Target, ribosomal RNA large subunit methyltransferase H from Eubacteriales: MVKIKIVCVGKLKEDFYLKAQAEYVKMLGRFCDITVEELPDEPLSNVRGEKAELAVKEAEGKRILSKCEGFVIACDVAAKQLSSEEFAQKTDALMTDGNSTLCFVIGGSLGLSQEVLSRADMRLSVSKMTLPHRLFRIVLLEQVFRAFKIINHETYHK

Starting binder, a 64-residue minibinder: QEFYNFDSADEDLAKRMASVIKSSGYDPEFIEAFEKTSDEDIRRVLRFLFYLYLKEKGLLDEIK

The predicted pose of the binder on its target:
């Protein structure tokens, strides 16, 4: 049974977001072993200038790297966005090729460090539109769930 | 369990829920995304979040 690991910077605080995440994790449980690993973000209140922003991304990136395992998929708005069918086909191929863990990584507000991008085995755009970071995580869970529904030939596409 | 109680395909319901959220004086970050996106995955997630948000705030009865 494949392991799906979501490594993300930042914490869900509001109950409706927590409930949404919990529902997707529950629904995914019959397809995979799913975990969500929340990592501390860096405070941004005193971050000014490109050099300071880079330091934040690098600090967050080292935390991400400490939790990466298996096949690492970096969520990056600049990457290629796949259709639901393409993403399902890719996910299925990765599992068939013997990857026992698919690890999705989501950066903080400033994005992913170059070190994380260099570690990633693949990059994926979840949305070409910039989303609030808490919404982004739930959309990723929806897309992963839809991928498993397609892989298993179950009706879910509307 | 919450997911199974909600039909996420109803765009008219989504618009009514969004209207209640906006008129309630709350300003949740996802309303702007709903107004800007045509991505069906995002819209499906937002319909589910709208329901959970209104339920949490005790505003489900405000939906017409």
């Amino acid at each position: 049974m494949v392991k799906i690991k979501i490594v993300c910077v930042g914490k869900l605080k509001e109950d409706f977001y927590l409930k949404a995440q919990a529902e997707y994790v529950k629904m995914l449980g019959r397809f995979c072993d799913i975990t969500v690993e929340e990592l501390p973000d860096e405070p941004l209140s005193n971050v000014r200038g490109e050099k300071a922003e880079l330091a934040v991304k690098e600090a967050e990136g080292k935390r991400i790297l400490s939790k990466c395992e298996g096949f690492v998929i970096a969520c990056d708005v600049a990457a290629k966005q796949l259709s639901s069918e393409e993403f399902a086909q890719k996910t299925d191929a990765l599992m068939t090729d013997g990857n026992s863990t698919l690890c999705f990584v989501i950066g903080g507000s400033l994005g992913l460090s170059q070190e994380v991008l260099s570690r990633a085995d693949m990059r994926l755009s979840v949305s070409k539109m910039t989303l609030p970071h808490r919404l982004f995580r739930i959309v990723l869970l929806e897309q992963v769930f839809r991928a498993f529904k397609i892989i298993n030939h179950e009706t879910y596409h509307k | 369990q919450e997911f199974y109680n909600f039909d996420s395909a109803d765009e008219d319901l989504a618009k009514r829920m969004a209207s209640v959220i906006k008129s309630s004086g709350y300003d949740p970050e996802f309303i702007e995304a709903f107004e800007k996106t045509s991505d069906e995955d995002i819209r499906r997630v937002l319909r589910f979040l709208f329901y959970l948000y209104l339920k949490e705030k005790g505003l489900l009865d405000e939906i017409k």

The site includes two helical stretches of the target, Asp15 to Met27 and Arg134 to Arg146, bordered by loops bearing Met129, Leu131, Pro132 and Tyr156. The binder meets it with helix 2, helix 3 and its N-terminal loop. All mutations are in the binder. Every structure and outcome here is computed rather than measured.

## Design 1

The modeled complex suggests that Q1N, F3V and T37Q leave binding about unchanged from the start. Val3 keeps target Tyr24 and Met27 but loses Glu23 and Tyr156. Binder Tyr4 picks up Tyr156 and Gln37 reaches target Leu131, possibly compensating.

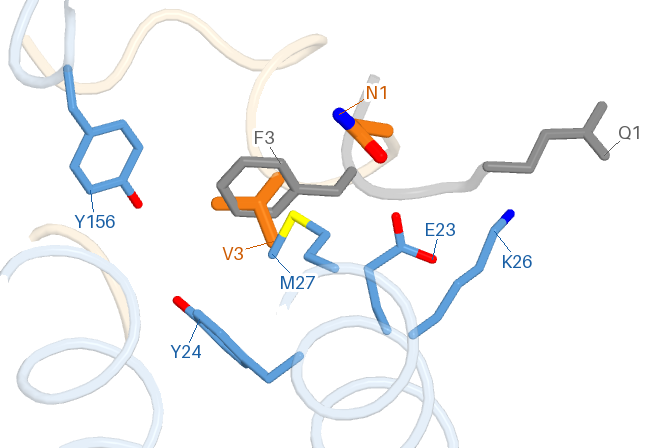
F3V and Q1N near target Glu23, Tyr24, Met27 and Tyr156, with old side chains gray, new ones orange and target residues blue. Dashes in these pictures mark polar contacts in a single prediction; only those that persist from model to model count as bonds in the text.

## Design 2

E2K, E29W and K36W vs. the running best: predicted equivalent. In helix 2, Trp29 trades a hydrogen bond to target Tyr17 and a salt bridge with Arg134 for packing against Met129, Leu131 and Leu135, perhaps an even exchange. Lys2 and Trp36 make no lasting contact.

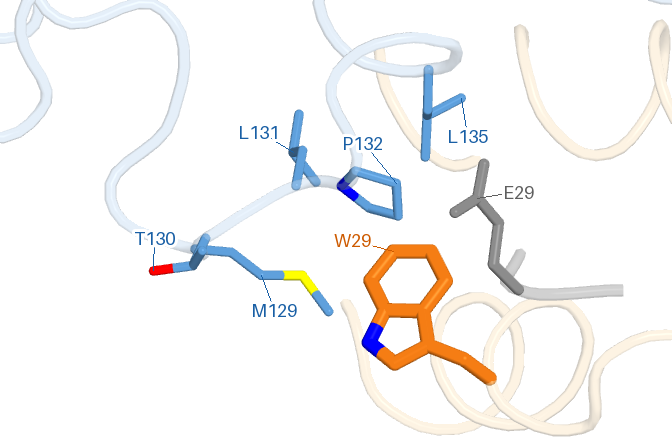
E29W near target Met129, Leu131, Pro132 and Leu135, with the old binder overlaid on the new pose.

## Design 3

Together, E2N, E29K, D39N and L52Y are predicted to reduce affinity. Lys29 gives up the glutamate's bonds to target Tyr17 and Arg134 and only grazes Pro132. On helix 3, the bulkier Tyr52 leaves target Ala20 for Glu23. Either change could be responsible.

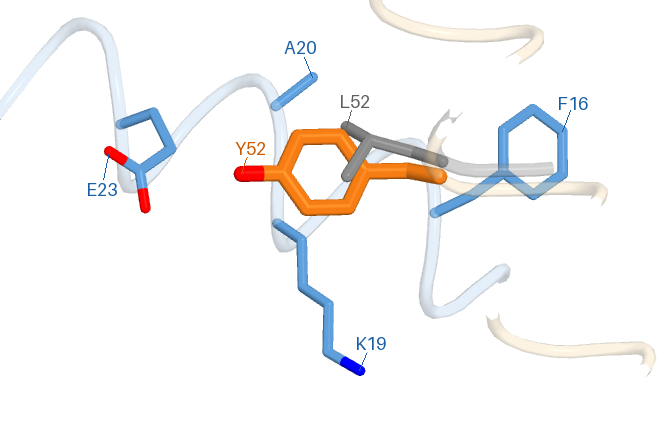
L52Y beside target Phe16, Lys19, Ala20 and Glu23.

## Design 4

With F3L, E29R, L49H and L52N, the running best is expected to remain much the better binder. The variant cannot be placed reliably, so its contacts are unknown. Binder Leu49 and Leu52 had covered target Phe16, and polar replacements probably suit that aromatic surface poorly.

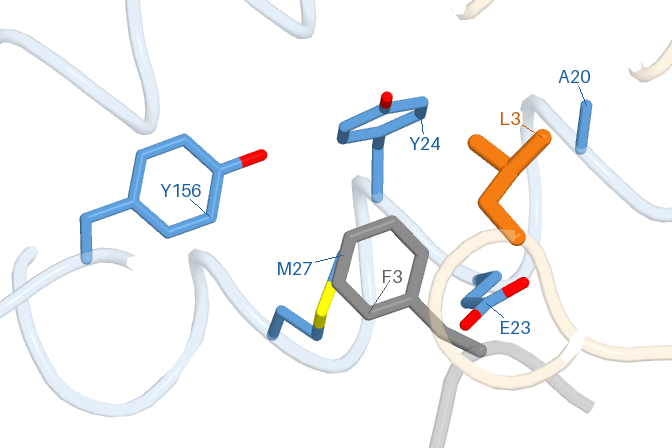
F3L with target Glu23, Tyr24, Met27 and Tyr156.

## Design 5

E2F, D41Q and Y53R leave predicted binding essentially unchanged. On helix 3, Gln41 sheds both a likely repulsion from target Glu142 and a salt bridge with Arg146, and hydrogen-bonds to Ser84. Arg53 pairs with target Glu14, while binder Phe3 slips off Tyr24 and Met27. Gains and losses may cancel.

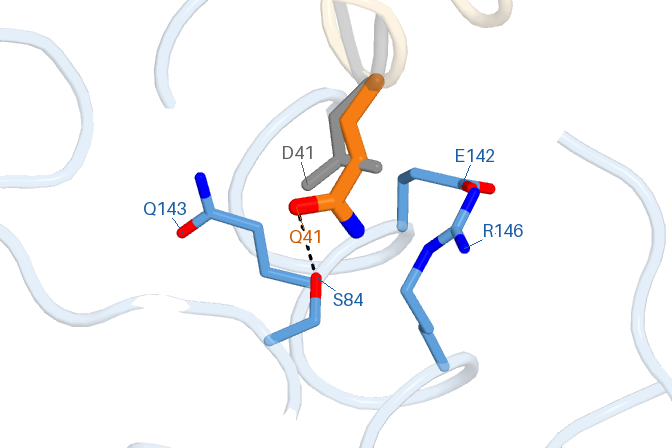
D41Q among target Ser84, Glu142, Gln143 and Arg146.

## Design 6

Modeling suggests that A33Q, F48L, L49S and L52Q greatly loosen binding. No dependable pose emerges. Binder Phe48, Leu49 and Leu52 had formed a hydrophobic face against the target helix from Phe16 to Tyr24, and shrinking it or making it polar plausibly removes an anchor.

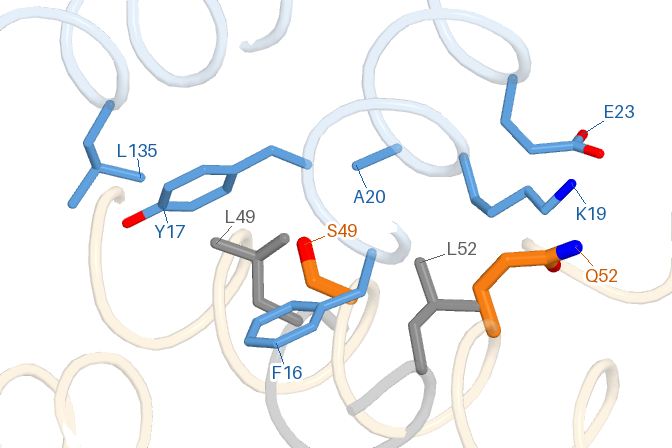
L49S and L52Q near target Phe16, Tyr17, Lys19 and Ala20.

## Design 7

Q1H, E29Q, F30M and L46D vs. the running best: predicted far weaker. The binder's placement is uncertain. L46D is a natural suspect, since it puts a charge where leucine lay against target Leu135, and burying a carboxylate is costly.

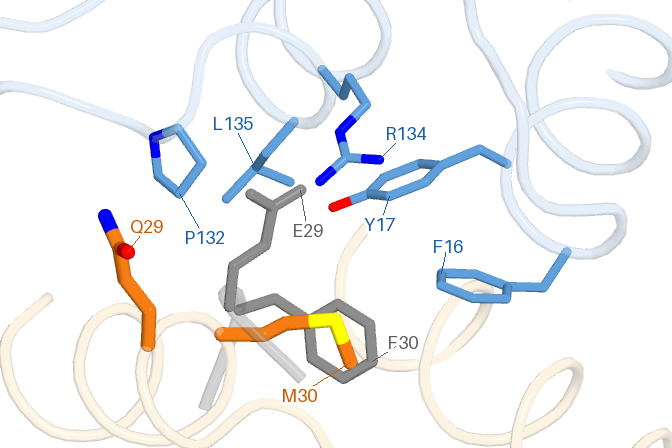
E29Q and F30M near target Phe16, Tyr17 and Arg134, with the variant overlaid on the earlier pose.

## Design 8

In the modeled complex, S8N, A33V, D41T and Y53F together enhance affinity. Val33 packs against target Met129, Pro132 and Leu135, a nonpolar patch that alanine hardly reached. Thr41 gives up the Arg146 salt bridge but sits uncharged against target Glu142 and Gln143. Phe53 stays on target Phe16, and Asn8 has no stable partner. Added packing and reduced repulsion may both help. All four carry forward into the running best.

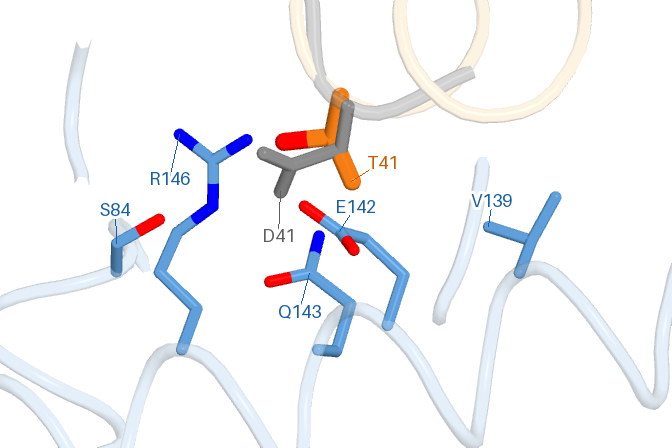
D41T beside target Glu142, Gln143 and Arg146.

## Design 9

With F3M, F30M and R44K, the running best is expected to be matched. Met3 lies against target Glu23, Tyr24 and Met27, and Met30 keeps Phe16. Lys44 retains the arginine's contacts with target Tyr156 and the His157 backbone and pairs with Glu142. These similar side chains seem to do similar jobs.

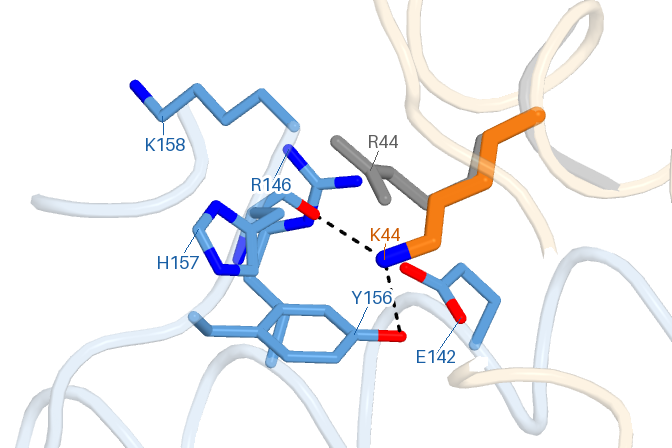
R44K with target Glu142, Tyr156, His157 and Lys158.

## Design 10

D7E, T41S and L49G sharply weaken predicted binding. Gly49 loses the leucine's packing on target Tyr17, and binder Glu56 loses its hydrogen bond to the Phe16 backbone. Ser41 exchanges packing for a hydrogen bond to target Gln143. Glycine, which leaves a gap and destabilizes helices, is the likeliest cause.

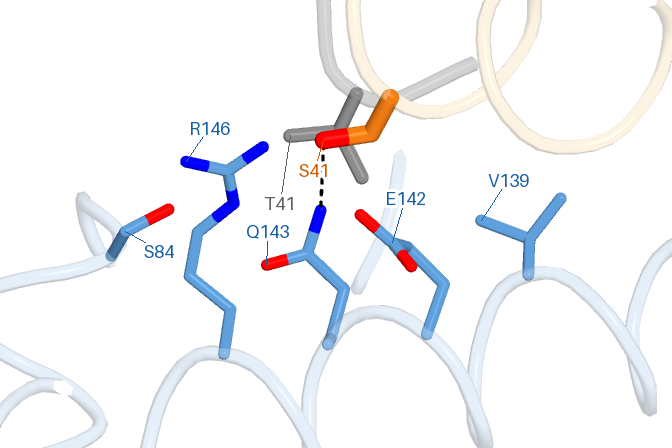
T41S near target Glu142, Gln143 and Arg146.

## Design 11

The model suggests that E29R, F30Y, L46V and L52M loosen binding. Arg29 replaces a salt bridge to target Arg134 with a like-charge encounter and loses Tyr17. Met52 keeps target Lys19 but leaves Phe16 and Ala20. Tyr30 and Val46 keep their partners, so suspicion falls on positions 29 and 52.

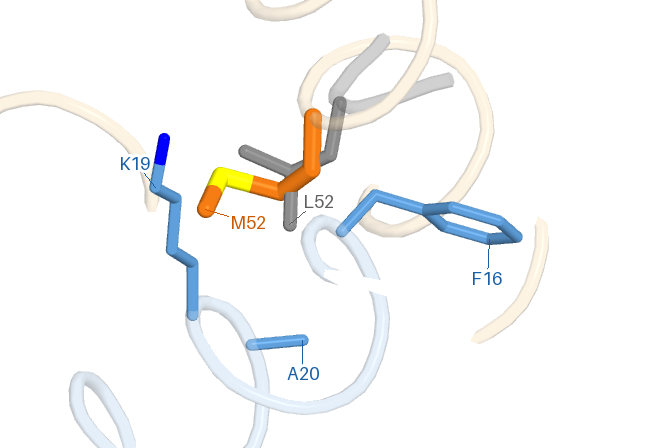
L52M beside target Phe16, Lys19 and Ala20.

## Design 12

D39N, V45A and L46I vs. the running best: predicted stronger. Ala45 still touches target Ile138, Val139 and Glu142, Ile46 stays on Leu135, and Asn39 loses a hydrogen bond to Gln81. These contacts do not explain the gain. Helix 3 may seat better with alanine, as new contacts appear elsewhere: binder Phe3 with Phe145, Phe30 with Tyr17, and the Glu2 backbone with Glu23. All three mutations join the running best.

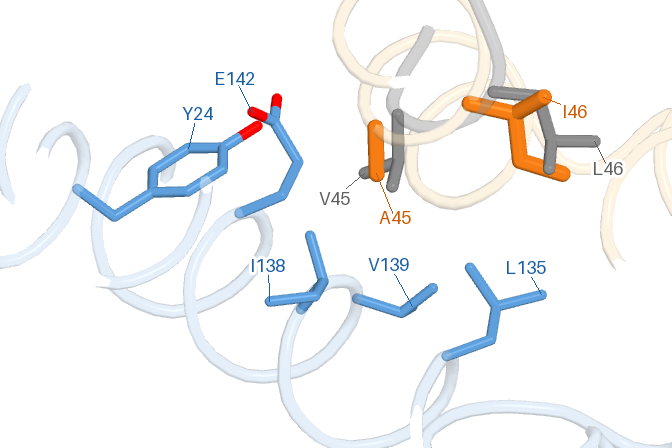
V45A and L46I against target Leu135, Ile138, Val139 and Glu142.

## Design 13

The F3V, A9V, F30N and R47M variant has lower computed affinity. Val3 loses target Tyr24, Met27, Phe145 and Tyr156. Asn30 hydrogen-bonds to target Tyr17 but abandons Phe16 and Leu135. Lost aromatic packing probably matters, although F3V was tolerated in Design 1, where binder Tyr4 gained contacts.

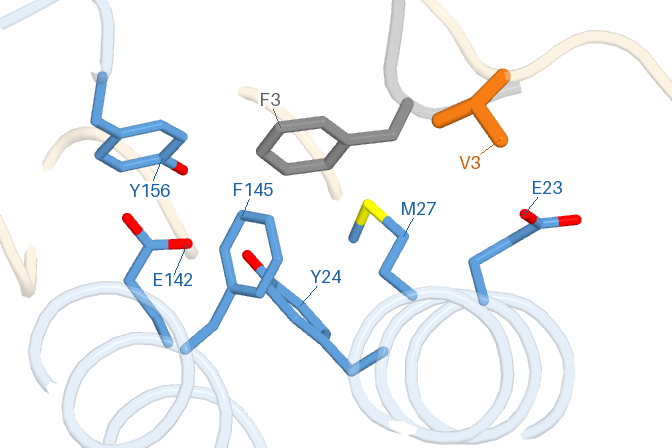
F3V near target Tyr24, Met27, Phe145 and Tyr156.

## Design 14

If Q1K, A45L, R47Q and L52E go in, the running best is predicted to bind far better than the variant. Leu45 reaches target Tyr24 but leaves Glu142, and may be too bulky. Glu52 only brushes target Phe16 and Lys19, bringing charge to a spot leucine had packed. Binder Phe3 also loses Phe145 and Tyr156.

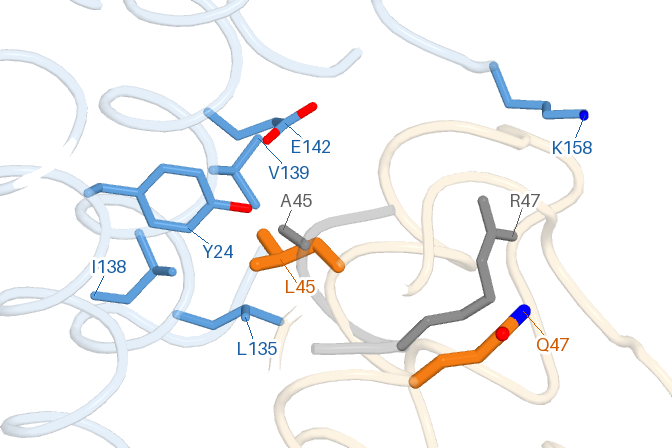
A45L and R47Q with target Tyr24, Ile138, Val139, Glu142 and Lys158.

## Design 15

F3L, E29I, F30Y and R44N greatly weaken modeled binding. The short Asn44 hydrogen-bonds to target Glu142 but no longer reaches Tyr156 or His157. Leu3 disengages, Ile29 loses target Tyr17, and Tyr30 keeps only Leu135. The losses are too widespread to blame on one mutation.

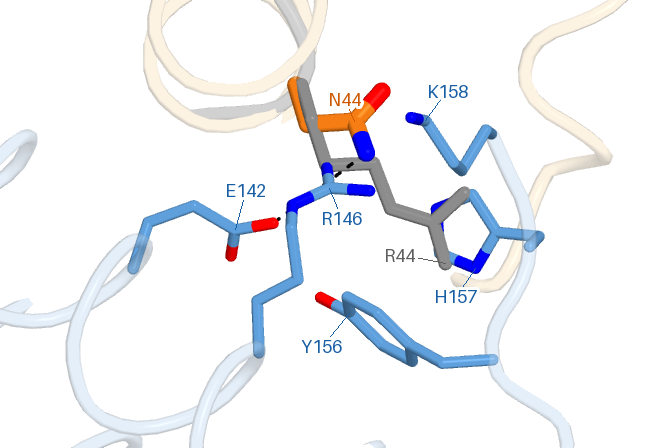
R44N near target Glu142, Tyr156 and His157.

## Design 16

The predicted complex suggests that F3Y, E29Q, T37W and I42F loosen binding considerably. Tyr3 adds hydrogen bonds to target Glu142 and Tyr156, and Trp37 covers Ser127, Met129 and Leu131. However, Gln29 loses target Tyr17, Phe42 loses Leu131, and binder Thr41 leaves Glu142 and Gln143. The added bulk may displace the start of helix 3.

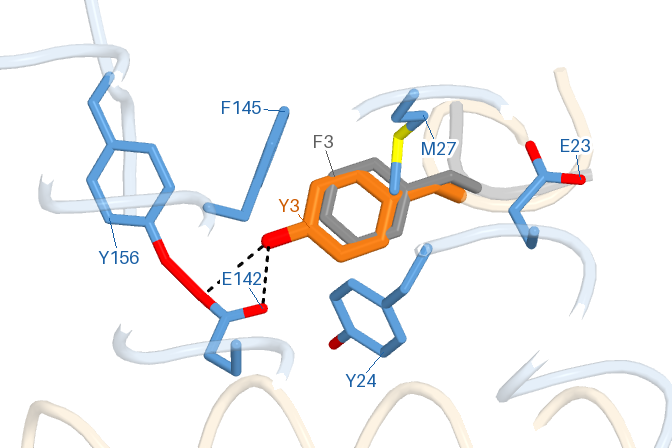
F3Y among target Tyr24, Met27, Glu142, Phe145 and Tyr156.

## What the target wants

The overall best is Design 12, which carries S8N, A33V, D39N, D41T, V45A, L46I and Y53F and is predicted to bind far better than the start.

Final binder: QEFYNFDNADEDLAKRMASVIKSSGYDPEFIEVFEKTSNETIRRAIRFLFYLFLKEKGLLDEIK

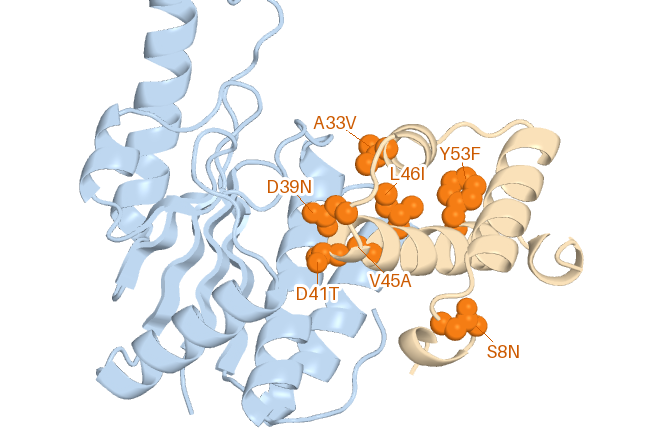
The final complex, with the target pale blue, the binder pale orange and side chains that differ from the start as orange spheres.

Mutations always came in groups, so preferences at single positions are inferences. The predictions favor a hydrophobic face on helix 3. Binder Phe48, Leu49, Leu52 and Phe53 cover the target helix from Phe16 to Tyr24, while Ile42, a small Ala45 and Ile46 meet target Leu131, Leu135, Ile138 and Val139. On helix 2, they favor Val33 against target Met129 and Pro132, and phenylalanine or perhaps methionine at 30 against Phe16. Binder Phe3 extends the packing to target Tyr24 and Met27, though that position is sometimes forgiving.

Among the polar positions, the models favor uncharged threonine at 41 beside target Glu142, and a long basic side chain at 44 that reaches Tyr156 and His157. At 29 they favor glutamate, which hydrogen-bonds to target Tyr17, with tryptophan a possible alternative.

They argue against polar or charged residues at binder positions 46, 49 and 52, glycine at 49, extra bulk at 42 and 45, and positive charge at 29 near target Arg134.